# Nanobody substitutions against a Poribacteria 4VR protein

The target is the 4-vinyl reductase 4VR domain-containing protein from Poribacteria bacterium.

Target sequence: MVVKPEQIGKPKRATLGYDVPVTLIRLTLLSLEEILEENAPLTLQMLGRSIGRSLGATTIDDIPRILAEMKIGLGKITRNSEDMLTIRLMECVGCSGMQDYNESISQFERGLLAGALEAASGSTVSIKETKCCTQGHGFCEFEAVLMK

Starting nanobody, numbered sequentially along its chain: QVQLQESGGGLVQAGGSLRLSCAASGGILFPYIWGWFRQAPGKEREFVAASNLFLGSTYYADSVRGRFTISRDNAKNTVYLEMNSLKPEDTAVYYCAAQGVRKRGGRYYIEDFFWGQGTQVTVSS

Computed backbone of the complex, before any changes:
């Protein structure tokens, strides 16, 4: 699933601008977790994958730039092998500053990175989180397997 | 616990065909991503083919595109790899891998990849 630009439209926000605070995004994700109950982790990964694909990266190297432009986070991608990447994300919109690990937010972030990689590489992507900023690291870290 | 069991490997002459199967058990509902990787002696594991259920798409490494076909039988919770026009360079241990939906602690997740034990395919000249 990919959201097209025409579905978003061109908002006219001369006074408020196009940016919104992180609080609004976090309220949205946490409210969805409450509403979705037992389906929250699955649905939030699927939501993330849709958003990530919709960001429209055309190469893997574009992804850190796009994440920064959208204020999703500061990304660094390292290729470990032909089919495996490590992604480190600082200042994550989903989890930065949270005290406790939240599985549904983790699933959303995994989905977002996987979707961005899928769009950029024409592959399907399996992803897991190997480190979270709520565990004493200054970043979240993910491992991705690309199936081109 | 989730288990992936490969079968259908064996010895075949170049130009021949084989069909690999992989059955999933142990509480996985539907694999979101289901695929095949292979590893030849002295080489790194490499991607072969995958099916993404929710996107409805299939993926193939360039080295096998047009010769191999991945398919599913959801009723049997099984994925297949039909391998045609086999070459000696296709000789490897073939591994099934799946990332699927599971219920854990009362909630549904897309879990990490599960890996099978592998099945040997040998293509003789």
């Amino acid at each position: 699933m990919v959201v097209k630009p025409e579905q978003i439209g061109k908002p006219k926000r001369a006074t408020l601008g196009y940016d919104v605070p992180v609080t609004l995004i976090r309220l949205t994700l946490l409210s969805l977790e409450e509403i979705l109950e037992e389906n929250a982790p699955l649905t939030l990964q699927m939501l993330g994958r849709s958003i990530g694909r919709s960001l429209g990266a055309t190469t893997i190297d574009d992804i850190p730039r796009i994440l920064a432009e959208m204020k999703i986070g500061l990304g660094k991608i390292t290729r470990n092998s032909e089919d495996m990447l490590t992604i480190r994300l600082m200042e994550c919109v989903g989890c930065s500053g949270m005290q406790d690990y939240n599985e549904s937010i983790s699933q959303f972030e995994r989905g977002l990175l996987a979707g961005a990689l899928e769009a950029a590489s024409g592959s399907t992507v399996s992803i897991k989180e190997t480190k979270c900023c709520t565990q004493g690291h200054g970043f979240c870290e993910f491992e991705a397997v690309l199936m081109k | 616990q989730v288990q992936l069991q490969e079968s259908g490997g064996g010895l075949v002459q170049a130009g021949g065909s084989l069909r690999l199967s992989c059955a999933a058990s142990g509480g996985i509902l539907f694999p979101y991503i289901w695929g095949w990787f292979r590893q030849a002696p002295g080489k790194e594991r490499e991607f072969v083919a995958a099916s993404n259920l929710f996107l409805g798409s299939t993926y193939y490494a360039d080295s096998v595109r047009g010769r191999f076909t991945i398919s599913r039988d959801n009723a049997k919770n099984t994925v297949y790899l039909e391998m045609n026009s086999l070459k000696p360079e296709d000789t490897a241990v073939y591994y099934c891998a799946a990332q699927g939906v599971r219920k854990r602690g009362g909630r549904y997740y897309i879990e990490d990849f599960f890996w099978g034990q592998g099945t040997q395919v040998t293509v003789s000249s």

All structures here are computer models, and the effects on binding are predicted from them rather than measured.

## CDR3 and CDR1

Step 1. What does I to N at position 110 of the binder's CDR3 do?

Result: Predicted affinity decreases sharply, and the starting design remains the running best. I110 rests against the target's helix residues L42 and Q45, whereas the variant cannot be placed reliably. A polar amide probably makes a poor partner for that leucine.

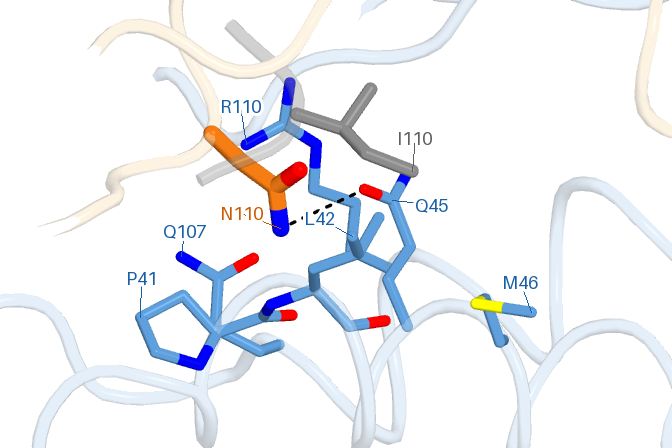
I to N at position 110, with the old side chain gray, the new one orange and target residues, including L42 and Q45, blue. Each close-up shows one of several predicted models, with close polar atoms joined by dashes; the text goes by what most predictions agree on, which may be fewer bonds.

Step 2. How does I to Q at position 33, in CDR1, fare?

Result: The variant is a much poorer predicted binder and is dropped. I33 touches target M147, and glutamine leaves no dependable model of the complex. The methionine may need a nonpolar neighbor.

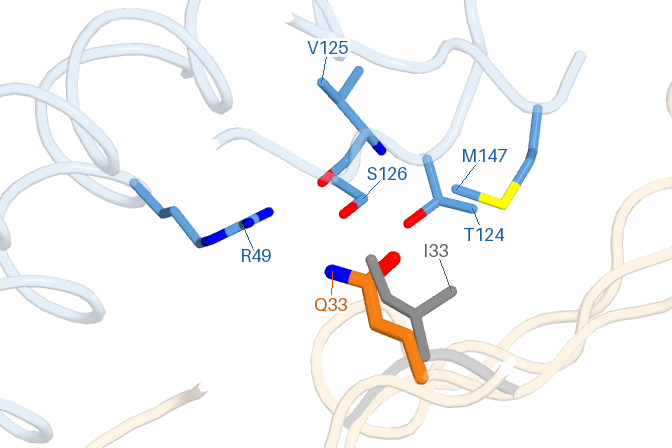
I to Q at position 33, overlaid on the earlier pose near target T124 and M147.

Step 3. What follows from D to V at position 112, in CDR3?

Result: The substitution is predicted to weaken binding greatly and is discarded. D112 forms a salt bridge with target R110 and lies against target K128. The variant's placement is uncertain, but valine cannot complement these positive charges, which may explain the loss.

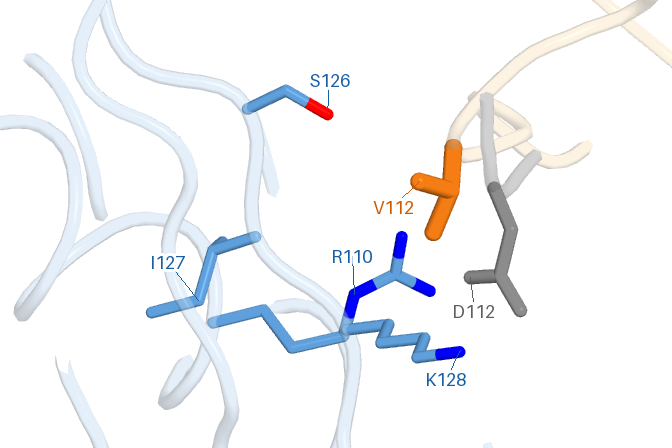
D to V at position 112, with target R110 and K128.

Step 4. What about Y to Q at position 109, also in CDR3?

Result: Predicted affinity falls steeply, so tyrosine stays. Y109 contacts target P41, E103 and Q107 and hydrogen-bonds to E103. Glutamine yields no convincing complex, suggesting that hydrogen-bonding ability alone cannot replace the ring.

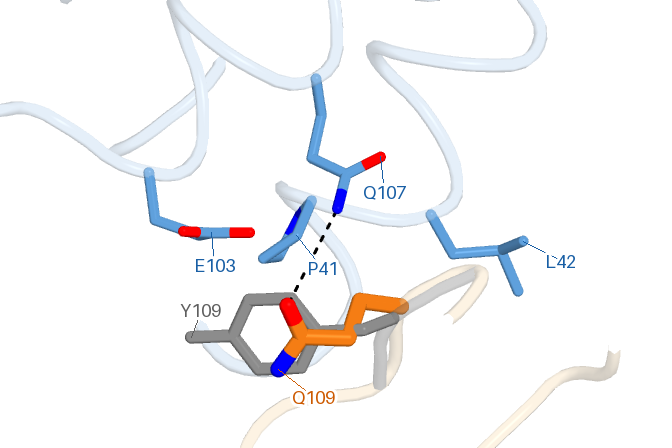
Y to Q at position 109, with target P41, E103 and Q107.

Step 5. How does Y to M at position 109 compare with the running best?

Result: Predicted affinity is essentially unchanged, and tyrosine is retained. Methionine still touches target P41 and E103 but gives up the E103 hydrogen bond and the Q107 contact. Meanwhile, the backbone of binder I110 gains a hydrogen bond to target Q107. Nonpolar bulk seems to matter more here than the hydroxyl.

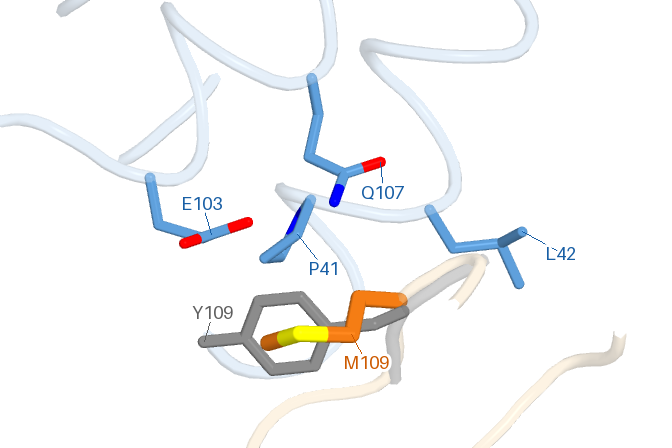
Y to M at position 109, with target P41 and E103.

Step 6. What does I to L at position 33 do in CDR1?

Result: This is a far poorer predicted binder, so isoleucine stays. The original contact with target M147 gives way to an unreliable pose. Because nonpolar leucine fares badly, as glutamine does, isoleucine's particular branched shape may be important.

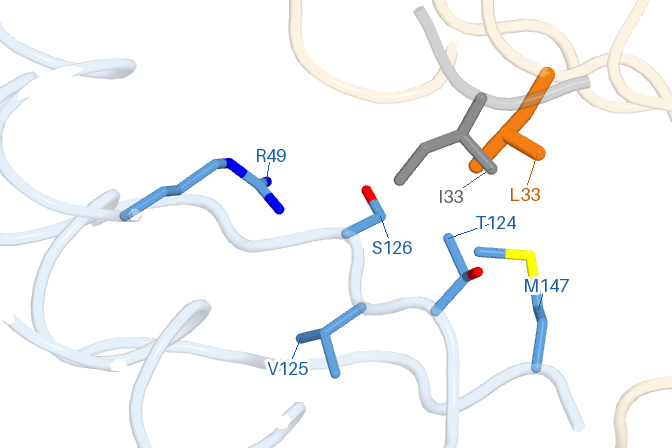
I to L at position 33, with target T124 and M147.

Step 7. Back in CDR3, what comes of Y to D at position 109?

Result: Predicted affinity decreases greatly, and the variant is set aside. No trustworthy pose emerges. Aspartate lacks the surface that tyrosine lays against target P41, and its charge could repel target E103.

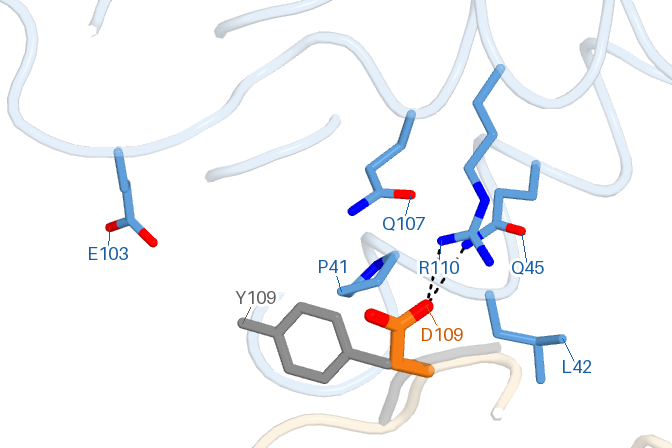
Y to D at position 109, with target P41, E103 and R110.

Step 8. What is the effect of Y to Q at position 32, in CDR1?

Result: It is predicted to weaken binding severely and is not kept. Y32 lies against the target's helix residues M46 and R49 and hydrogen-bonds to R49. The new contacts are uncertain, but glutamine probably covers these long side chains less well than a ring.

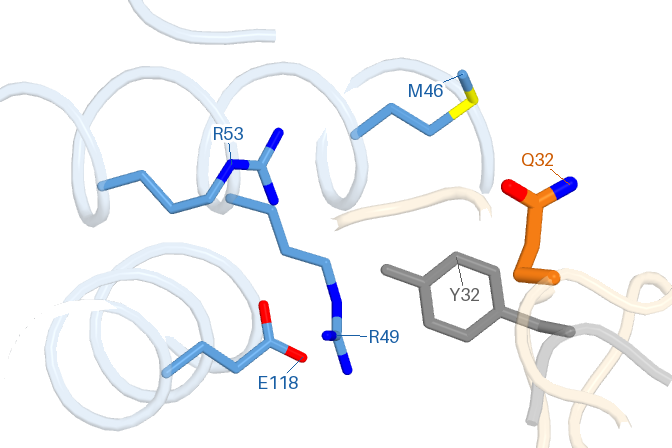
Y to Q at position 32, with target M46 and R49.

Step 9. How does Y to S at position 109 fare?

Result: The variant is a much poorer predicted binder, leaving the starting design as the running best. It has no reliable placement, and serine is probably too short to reproduce tyrosine's contacts with target P41 and E103. Of the replacements tried here, only the large, nonpolar methionine is tolerated.

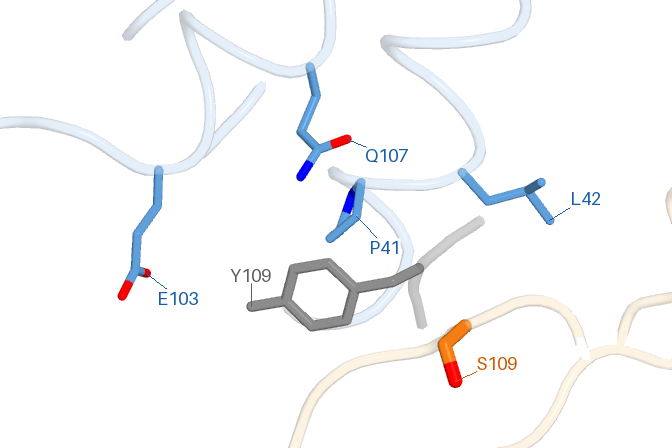
Y to S at position 109, with target P41, E103 and Q107.

## CDR2 near the target's C-terminus

Step 10. What does Y to S at position 59, in CDR2, do?

Result: Predicted affinity increases, and this variant becomes the running best. Y59 touches target S123, T124 and K148, while serine makes no lasting contact. Binder I33 shifts from target M147 to T124, and binder F54 and L55 gain contacts with target R49 and E118, respectively. Binder A50 loses target M147, and binder Q99 loses its hydrogen bond to target S126. Removing the ring may let CDR2 settle closer to the target's helices.

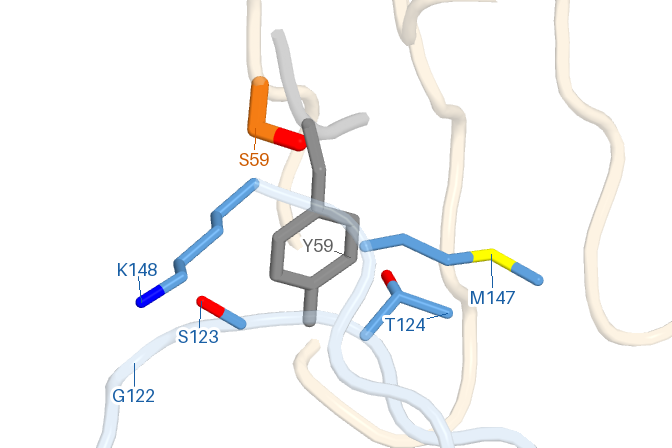
Y to S at position 59, with target S123, T124 and K148.

## CDR1 and the helix-facing stretch of CDR3

Step 11. What happens with F to G at position 30, Y to L at position 108 and I to P at position 110 together?

Result: The combination is predicted to weaken binding greatly, and none of it is kept. Before the change, F30 in CDR1 has no persistent target contact. In CDR3, Y108 touches target E38, N39 and L42, pairing backbone to backbone with E38 and L42. I110 touches target L42 and Q45. The variant cannot be positioned with confidence, and this step cannot separate the three effects.

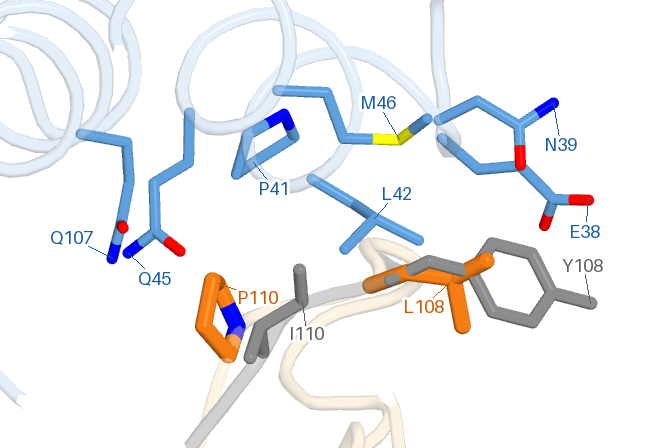
Y to L at position 108 and I to P at position 110, with target E38, L42 and Q45.

Step 12. What does I to P at position 110 do alone?

Result: Predicted affinity drops sharply, so the running best stands. In that design, I110 adds backbone hydrogen bonds with target Q45 and R110 to its side-chain contacts. Proline gives no dependable pose, perhaps because it lacks a backbone NH and constrains the loop. It could account for step 11, though the other two substitutions remain untested alone.

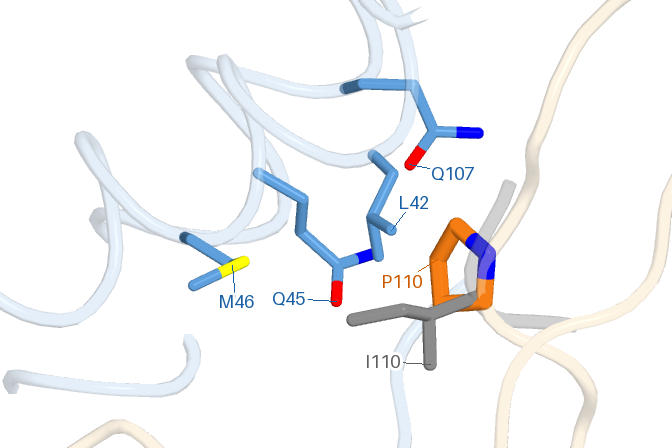
I to P at position 110, with target L42 and Q45.

## CDR2 and CDR3 along the target's strands and helices

Step 13. What follows from N to D at position 52, in CDR2?

Result: The variant is a better predicted binder, and D52 joins S59 in the running best. Aspartate keeps the hydrogen bond to target T124 and now also packs against it, while binder L55 gains target S123. The closer fit may outweigh having a negative charge near target E118.

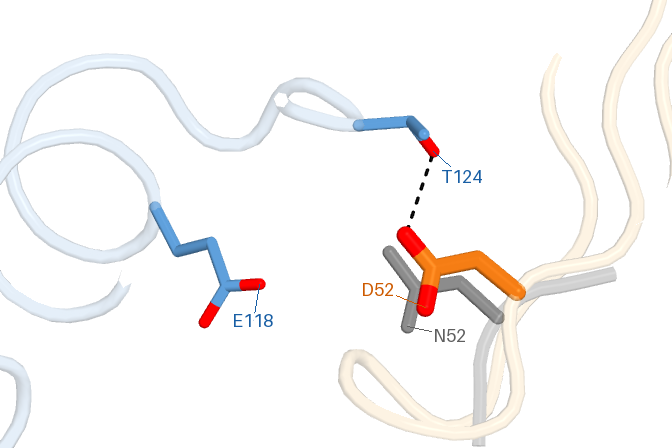
N to D at position 52, with target E118 and T124.

Step 14. What comes of combining F to Y at position 54, Q to E at position 99 and F to L at position 113?

Result: Together they are predicted to strengthen binding, and all three enter the running best. In CDR2, Y54 keeps phenylalanine's contacts with target M46 and R49 and its backbone hydrogen bond to target R53. In CDR3, Q99 only grazes target R49 and R110, whereas E99 forms a salt bridge with R49 and a hydrogen bond to target S126. L113 retains target S126 and M147 and adds V145.

Binder I33, F37 and A50 gain contacts with target M147, V145 and T124, respectively. Binder L55 loses target S123, binder Y108 loses target N39, and binder Y109 loses its hydrogen bond to target E103. The new salt bridge plausibly helps, but no substitution can be credited separately.

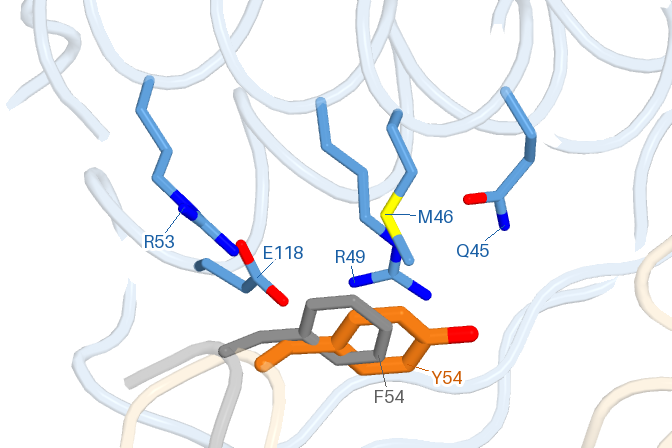
F to Y at position 54, with target M46, R49 and R53.

Step 15. How does A to H at position 50, in CDR2, fare?

Result: Predicted affinity decreases greatly, so alanine stays. A50 touches target T124 and M147, while histidine keeps only M147, and framework residue F37 loses target V145. Binder E99 gains packing with target S126, and binder R107 a hydrogen bond to target S104, apparently without compensating. The larger ring may crowd the target's strands.

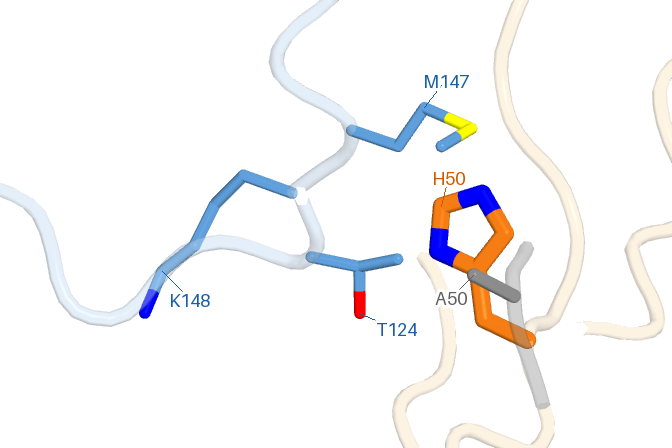
A to H at position 50, with target T124 and M147.

## The whole interface

The overall best is the design from step 14, a far better predicted binder than the start, with a confidently modelled interface. It carries D52, Y54, S59, E99 and L113.

Final sequence: QVQLQESGGGLVQAGGSLRLSCAASGGILFPYIWGWFRQAPGKEREFVAASDLYLGSTSYADSVRGRFTISRDNAKNTVYLEMNSLKPEDTAVYYCAAEGVRKRGGRYYIEDLFWGQGTQVTVSS

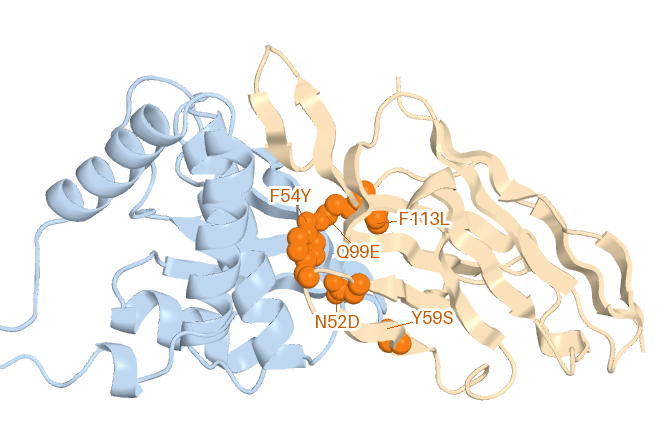
The final complex, with the target pale blue, the binder pale orange and side chains that differ from the start as orange spheres.

Along the target's helices, the predictions favor substantial nonpolar or aromatic binder side chains: I110 against target L42, and Y32 and a ring at position 54 against target M46. Binder Y108 supplies backbone pairing. Position 109 does best with tyrosine or methionine in the starting design, although it has no steady contact in the final model.

Against the strands bearing target T124, V145 and M147, they favor branched I33 and small A50, alongside framework F37 and F47, with small S59 and acidic D52 nearby. E99, paired with target R49, is favored as a set with Y54 and L113. Aspartate is preferred to valine at binder position 112, even though the final model retains only its contact with target K128. Binder R45, R104 and R107 form salt bridges with target D83, E103 and E33, respectively, but their importance is untested.

The predictions argue against polar glutamine, aspartate or serine at binder position 109, asparagine or proline at 110, glutamine at 32, glutamine or even leucine at 33, and bulky histidine at 50.